# Substitutions in a nanobody against an Acinetobacter KTSC domain-containing protein

The target is a KTSC domain-containing protein from Acinetobacter.

Target sequence: MKSTKYDWSNVPAQINWIATDQGDIELHFTEKPYIAHDIFWCVSHEAFLVAMHSPSQFRGNWKDSLEQRPEEQSQ

Starting nanobody, numbered sequentially along the chain: QVQLAESGGGLVQPGGSLRLSCSASGGTSNLYRMGWYRQAPGKQRELVASILLSENPYTNYADSVKGRFTISRDNVEKRVYLEMNNLKPEDTAVYYCNAASLRNMYWGQGTQVTVSS

Predicted complex (target, then binder):
């Protein structure tokens, strides 16, 4: 049973968080981002990797788009 | 610091057209997205259109403007345009140029668009 917001199967291991910004851009983060000023996903640290994909896989309110990498599963 | 300069607003009759322009200057290398928000009196500021600043740009639009508005960018500069066609009274608002990095969001001072007969 899988109910993830994103397909993690080919996401590099250093990426632990995925969110979708208001512009439908899927953002891949090494560390947990936060919503700044009620407007965008922001990071507090300078050293992290970000990949960007468009359009995002996520459909819905972008503020609900944050997901942590699920635990590894053998299924 | 990024500075945004927008222009092109004005008064237009319903069905008319306007073209907004915005240029970004300063430390622009970390920007990943530019776009336009608007705010009508008594309403929340809303995203109108955005464009990914990559070699394969991706555009996104609010449902209320799809098919009528087009965002584009200059290949050489951090400059974006909003072509607004078939304007309606409900498009009346202050339009703000916006640019985003992963650490900051930047705003222009706004340009008024008024659609009225």
């Amino acid at each position: 049973m899988k109910s993830t917001k994103y397909d993690w199967s080919n996401v590099p291991a250093q990426i632990n968080w995925i969110a979708t910004d208001q512009g439908d851009i899927e953002l891949h983060f090494t560390e947990k981002p936060y919503i700044a000023h009620d407007i965008f996903w922001c990071v507090s640290h300078e050293a992290f990797l970000v990949a960007m994909h468009s359009p995002s896989q996520f459909r819905g309110n972008w503020k609900d788009s944050l997901e942590q990498r699920p635990e590894e599963q053998s299924q | 610091q990024v500075q945004l300069a927008e222009s092109g607003g004005g008064l237009v009759q319903p069905g008319g057209s306007l073209r907004l322009s915005c240029s970004a200057s300063g430390g622009t290398s970390n920007l990943y997205r530019m776009g336009w928000y608007r705010q009508a009196p008594g309403k929340q500021r809303e995203l109108v259109a955005s464009i990914l600043l990559s070699e394969n740009p991706y555009t996104n639009y609010a449902d209320s403007v799809k098919g009528r508005f087009t965002i584009s960018r200059d290949n050489v500069e951090k400059r974006v345009y909003l072509e607004m066609n078939n304007l309606k009274p409900e498009d009346t608002a202050v339009y703000y140029c916006n640019a985003a990095s992963l650490r900051n969001m930047y705003w222009g001072q706004g340009t008024q668009v008024t659609v009225s007969s």

All structures and effects on binding described here are predicted by computation, and none has been measured experimentally.

## L102→V

For the L102→V mutant, the interface with the target is predicted to bind better. Leucine at this CDR3 position makes a backbone-to-backbone hydrogen bond with target V43. Valine keeps that bond and also packs against target F29, V43 and L49, suggesting that its shorter, β-branched side chain fits this hydrophobic patch more closely. Binder R103 gains a hydrogen bond to the backbone of target A47, while binder Y37 stops packing against target Q22. The mutant becomes the running best.

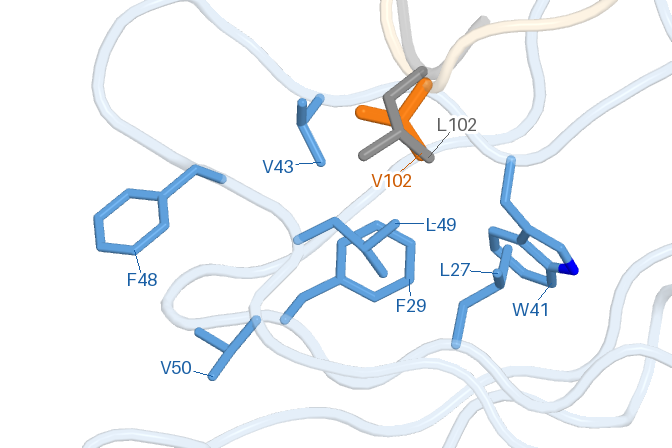
L102→V, with the old side chain in gray, the new one in orange, and target residues including F29, V43 and L49 in blue. Here and below, any dashes link polar atoms that lie close in one sampled model; some don't hold up in repeat predictions, and the text doesn't count them.

## Y58→H

The modelled complex with the Y58→H mutant binds far less tightly than the running best. In CDR2, tyrosine hydrogen-bonds to target D24 and lies against D24, S54 and P55. Histidine retains only the S54 and P55 contacts, and binder R103 loses its bond to target A47. The smaller, more polar ring probably covers this surface less well.

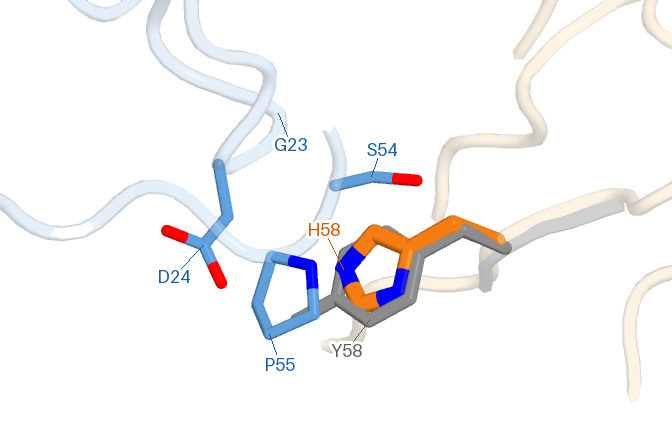
Y58→H beside target G23, D24, S54 and P55.

## R33→L

Relative to the running best, R33→L greatly weakens the predicted association. This CDR1 arginine forms a salt bridge with target D21 and rests against target I25. Leucine has no charge to pair with the aspartate, a likely reason why the mutant cannot be placed reliably on the target.

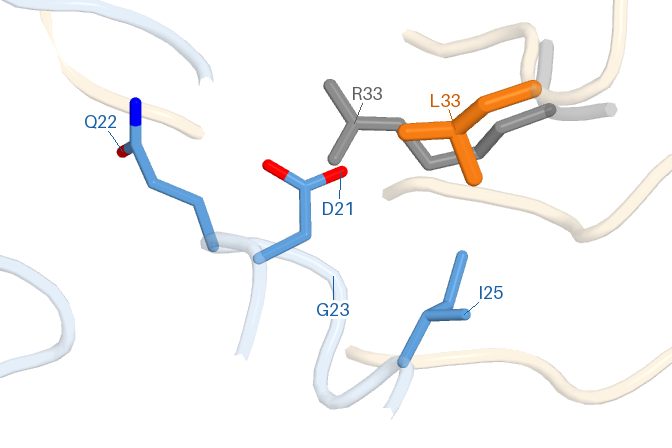
R33→L with target D21, Q22, G23 and I25.

## Y32→H

There is reason to expect that Y32→H makes binding much weaker. The tyrosine, also in CDR1, hydrogen-bonds to target D21 and packs against D21, I25, L27 and M52. No dependable complex emerges with histidine, which may lack both the reach for that bond and the nonpolar surface for the surrounding strand residues.

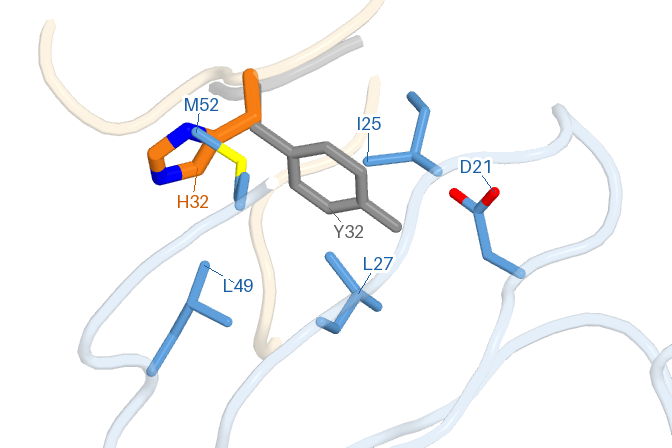
Y32→H, superimposed on the earlier design's pose, among target D21, I25, L27 and M52.

## R33→K

The R33→K substitution seems to hurt predicted binding severely, and leaves the binder's orientation uncertain. Lysine preserves the positive charge, so charge alone appears insufficient. The salt bridge to target D21 and the contact with target I25 may depend on arginine's longer side chain and flat guanidinium group.

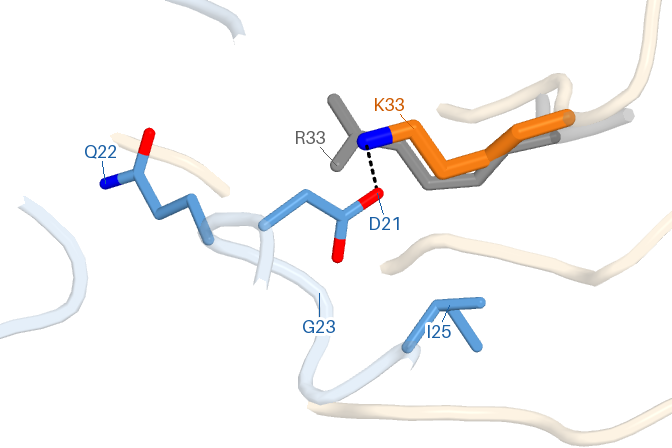
R33→K near target D21 and I25.

## Y58→F

Here Y58→F keeps predicted binding roughly steady. Phenylalanine gives up the hydrogen bond to target D24 but still lies against D24, S54 and P55. The hydroxyl therefore looks dispensable, and the earlier penalty for histidine more plausibly reflects lost packing than a lost hydrogen bond. The running best retains tyrosine.

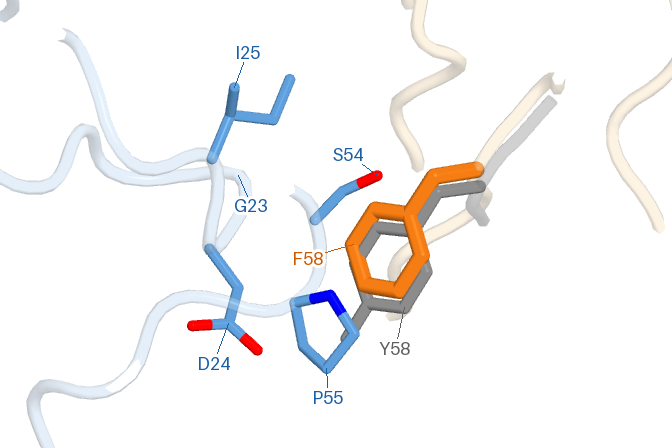
Y58→F alongside target D24, S54 and P55.

## R103→P

For the R103→P mutant, the computed interface binds far worse. The CDR3 arginine hydrogen-bonds to the backbone of target S44 and A47 and leans on target H45, whereas proline only grazes target F40, C42 and V43. The losses spread: binder V102 gives up its backbone bond with target V43 and its contact with F29, and binder Y32 no longer packs against target L27. Proline restricts backbone geometry, so it may distort the loop as well as remove arginine's interactions.

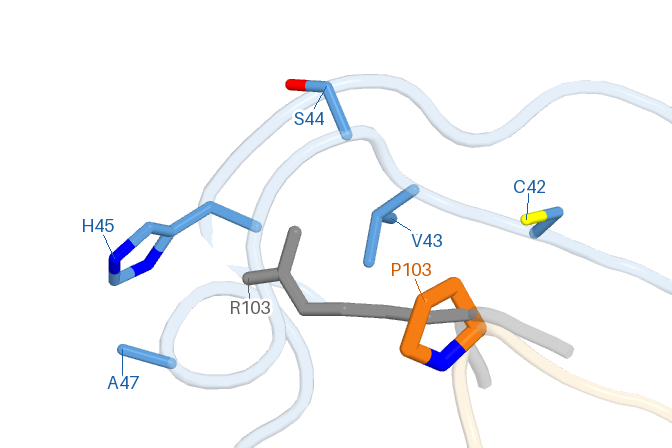
R103→P next to target V43, S44, H45 and A47.

## S50→Q

The complex with the S50→Q mutant is expected to be much less tight than the running best. Serine at this CDR2 position only brushes target G23, and with glutamine no trustworthy binding mode is found. That slight contact does not explain the result, although there may be too little room for a longer side chain.

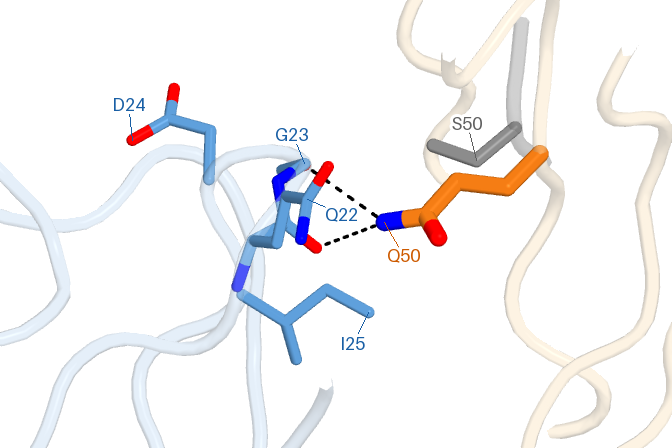
S50→Q with target Q22, G23, D24 and I25.

## Y32→M

Compared with the running best, Y32→M sharply weakens the modelled association, and the mutant has no well-defined position on the target. Methionine is hydrophobic, but it cannot replace tyrosine's hydrogen bond to target D21 or present a flat ring to target I25, L27 and M52. Together with the histidine result, this suggests that the site favors a large ring with a polar tip.

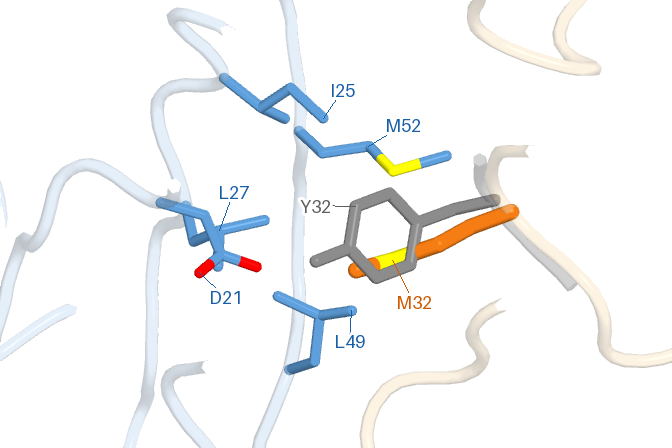
Y32→M among target D21, I25, L27 and M52.

## Y58→D

Y58→D can be expected to make binding far weaker, and it yields no reliable bound structure. Aspartate removes the ring that covers target D24, S54 and P55. It would also bring a negative charge close to D24, possibly adding repulsion to the loss of packing.

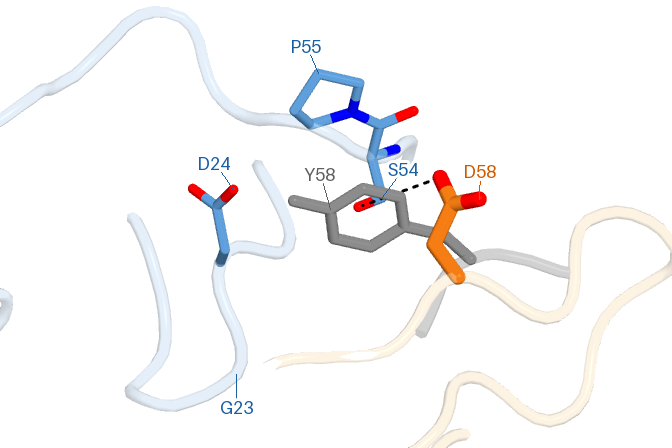
Y58→D near target D24, S54 and P55.

## Y58→L

In the prediction, Y58→L seems to hurt badly. The binder's placement is again uncertain, even though leucine is nonpolar. Because phenylalanine is tolerated, the surface formed by target D24, S54 and P55 appears to need a broad aromatic face, which a branched aliphatic side chain cannot supply.

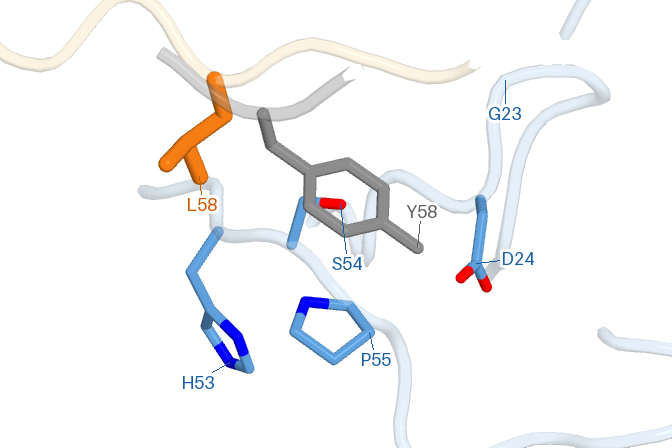
Y58→L beside target D24, H53, S54 and P55.

## R33→Y

Here R33→Y lowers computed binding steeply, with no convincing arrangement of the two proteins. Tyrosine could in principle donate a hydrogen bond to target D21 and lie against target I25. A neutral hydroxyl, however, seems a poor replacement for arginine's salt bridge.

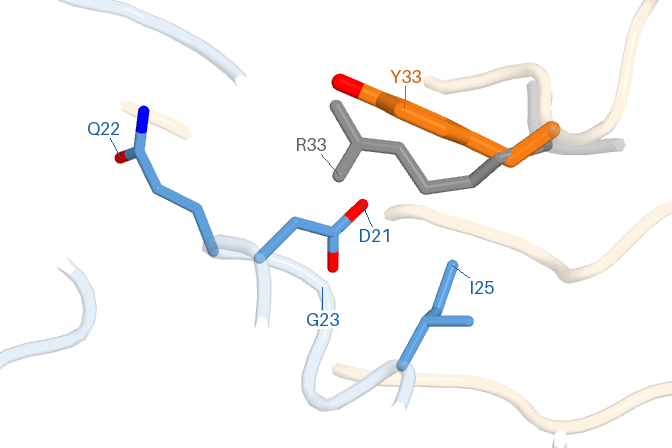
R33→Y alongside target D21, Q22 and I25.

## R33→F

For the R33→F mutant, the interface is predicted to bind far worse, and its geometry remains unresolved. Phenylalanine offers nonpolar surface to target I25 but no partner for target D21. Leucine, lysine and the aromatic replacements all fare poorly, which implies that arginine's charge and shape matter together.

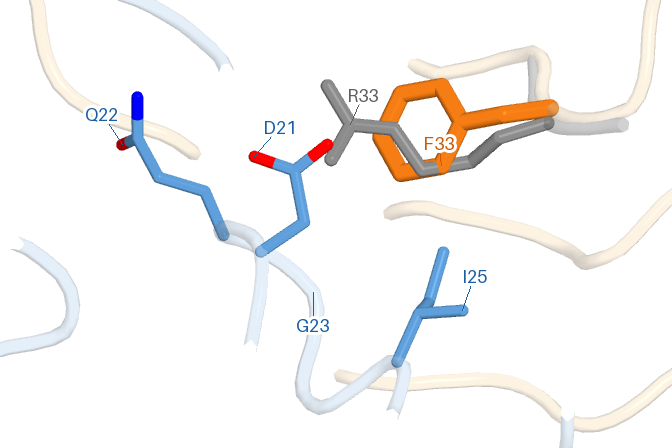
R33→F next to target D21, G23 and I25.

## L52→K

The modelled complex with the L52→K mutant binds more tightly than the running best. Leucine in CDR2 packs against target I25 and M52, and lysine keeps these contacts while adding a hydrogen bond to target S54. Its methylene chain apparently stands in for leucine while its amino group reaches a polar partner.

Other shifts may contribute. Binder N30 now meets target E46 and binder Y37 meets target Q22 and I39, although binder R103 loses its bond to target A47. The substitution is carried forward with L102→V.

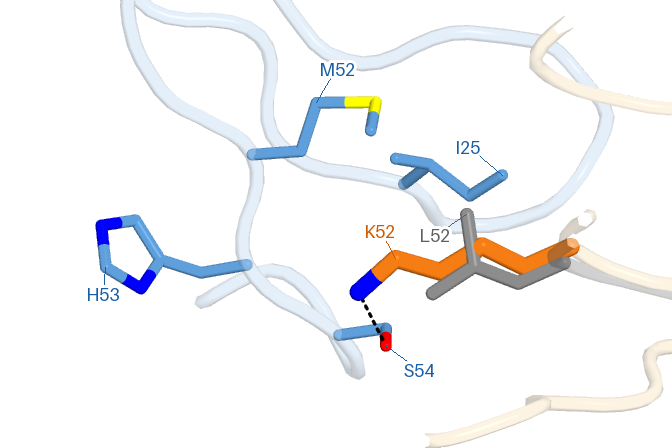
L52→K with target I25, M52, H53 and S54.

## N104→E

Relative to the new running best, N104→E does not appreciably alter the predicted association. Asparagine and glutamate both make only glancing contact with target F40, so this CDR3 side chain probably contributes little. Asparagine is retained.

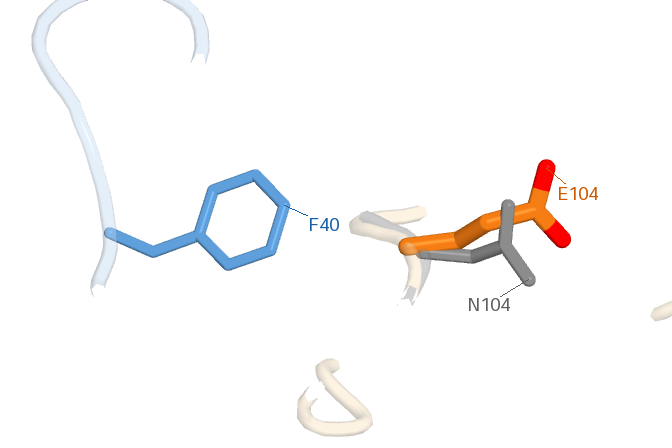
N104→E near target F40.

## A100→L

There is reason to expect that A100→L makes binding stronger. Alanine at this CDR3 position has no persistent contact with the target, whereas leucine packs against target F40, plausibly burying aromatic surface that a methyl group cannot reach. Binder M105 also gains contact with target H37, while binder Y37 loses its packing against target Q22. The substitution joins the running best.

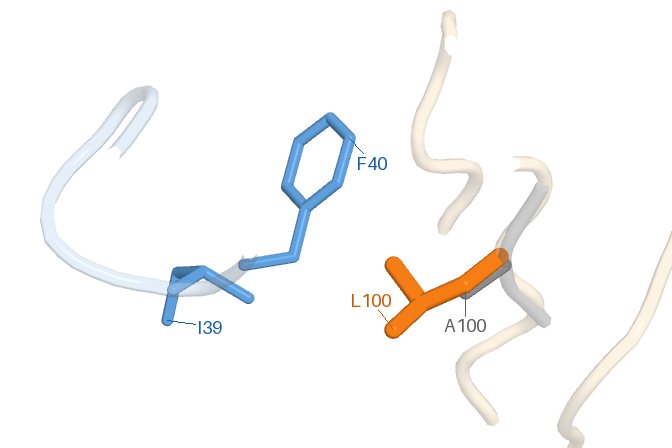
A100→L beside target I39 and F40.

## The final design and the target's preferences

The overall best design combines L102→V, L52→K and A100→L. It is predicted to bind far better than the starting nanobody, and its interface is modelled with confidence.

Final sequence: QVQLAESGGGLVQPGGSLRLSCSASGGTSNLYRMGWYRQAPGKQRELVASIKLSENPYTNYADSVKGRFTISRDNVEKRVYLEMNNLKPEDTAVYYCNALSVRNMYWGQGTQVTVSS

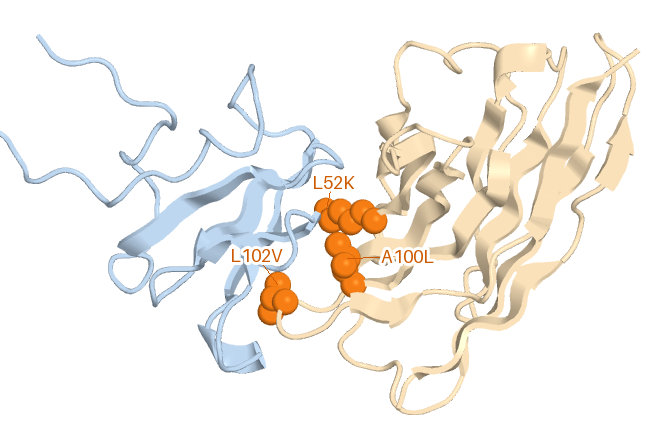
The whole final complex, with the target in pale blue, the binder in pale orange, and side chains that differ from the start as orange spheres.

The predictions favor a binder that engages target D21 through Y32 and R33 of CDR1, with the tyrosine also covering target I25, L27 and M52. In CDR2, they favor tyrosine or phenylalanine at position 58, a small serine over glutamine at 50, and lysine over leucine at 52. The lysine still packs against target I25 and M52 in the final complex, but its hydrogen bond to S54 is no longer evident, so that bond is an uncertain explanation for its benefit. Framework residues Y37, L47 and N60 add contacts around target Q22, G23 and I39, though their importance is untested.

In CDR3, the predictions favor hydrophobic side chains matched to the available space: leucine at 100 to reach target F40, and valine at 102 to fit against target F29, V43 and L49 while keeping the backbone bond to V43. Binder R103 holds the target loop around S44 and H45, and binder M105 covers target H37, I39 and F40. The models argue against proline at binder position 103, against histidine, aspartate or leucine at 58, and against every replacement tried for Y32 or R33, even one as conservative as lysine for arginine.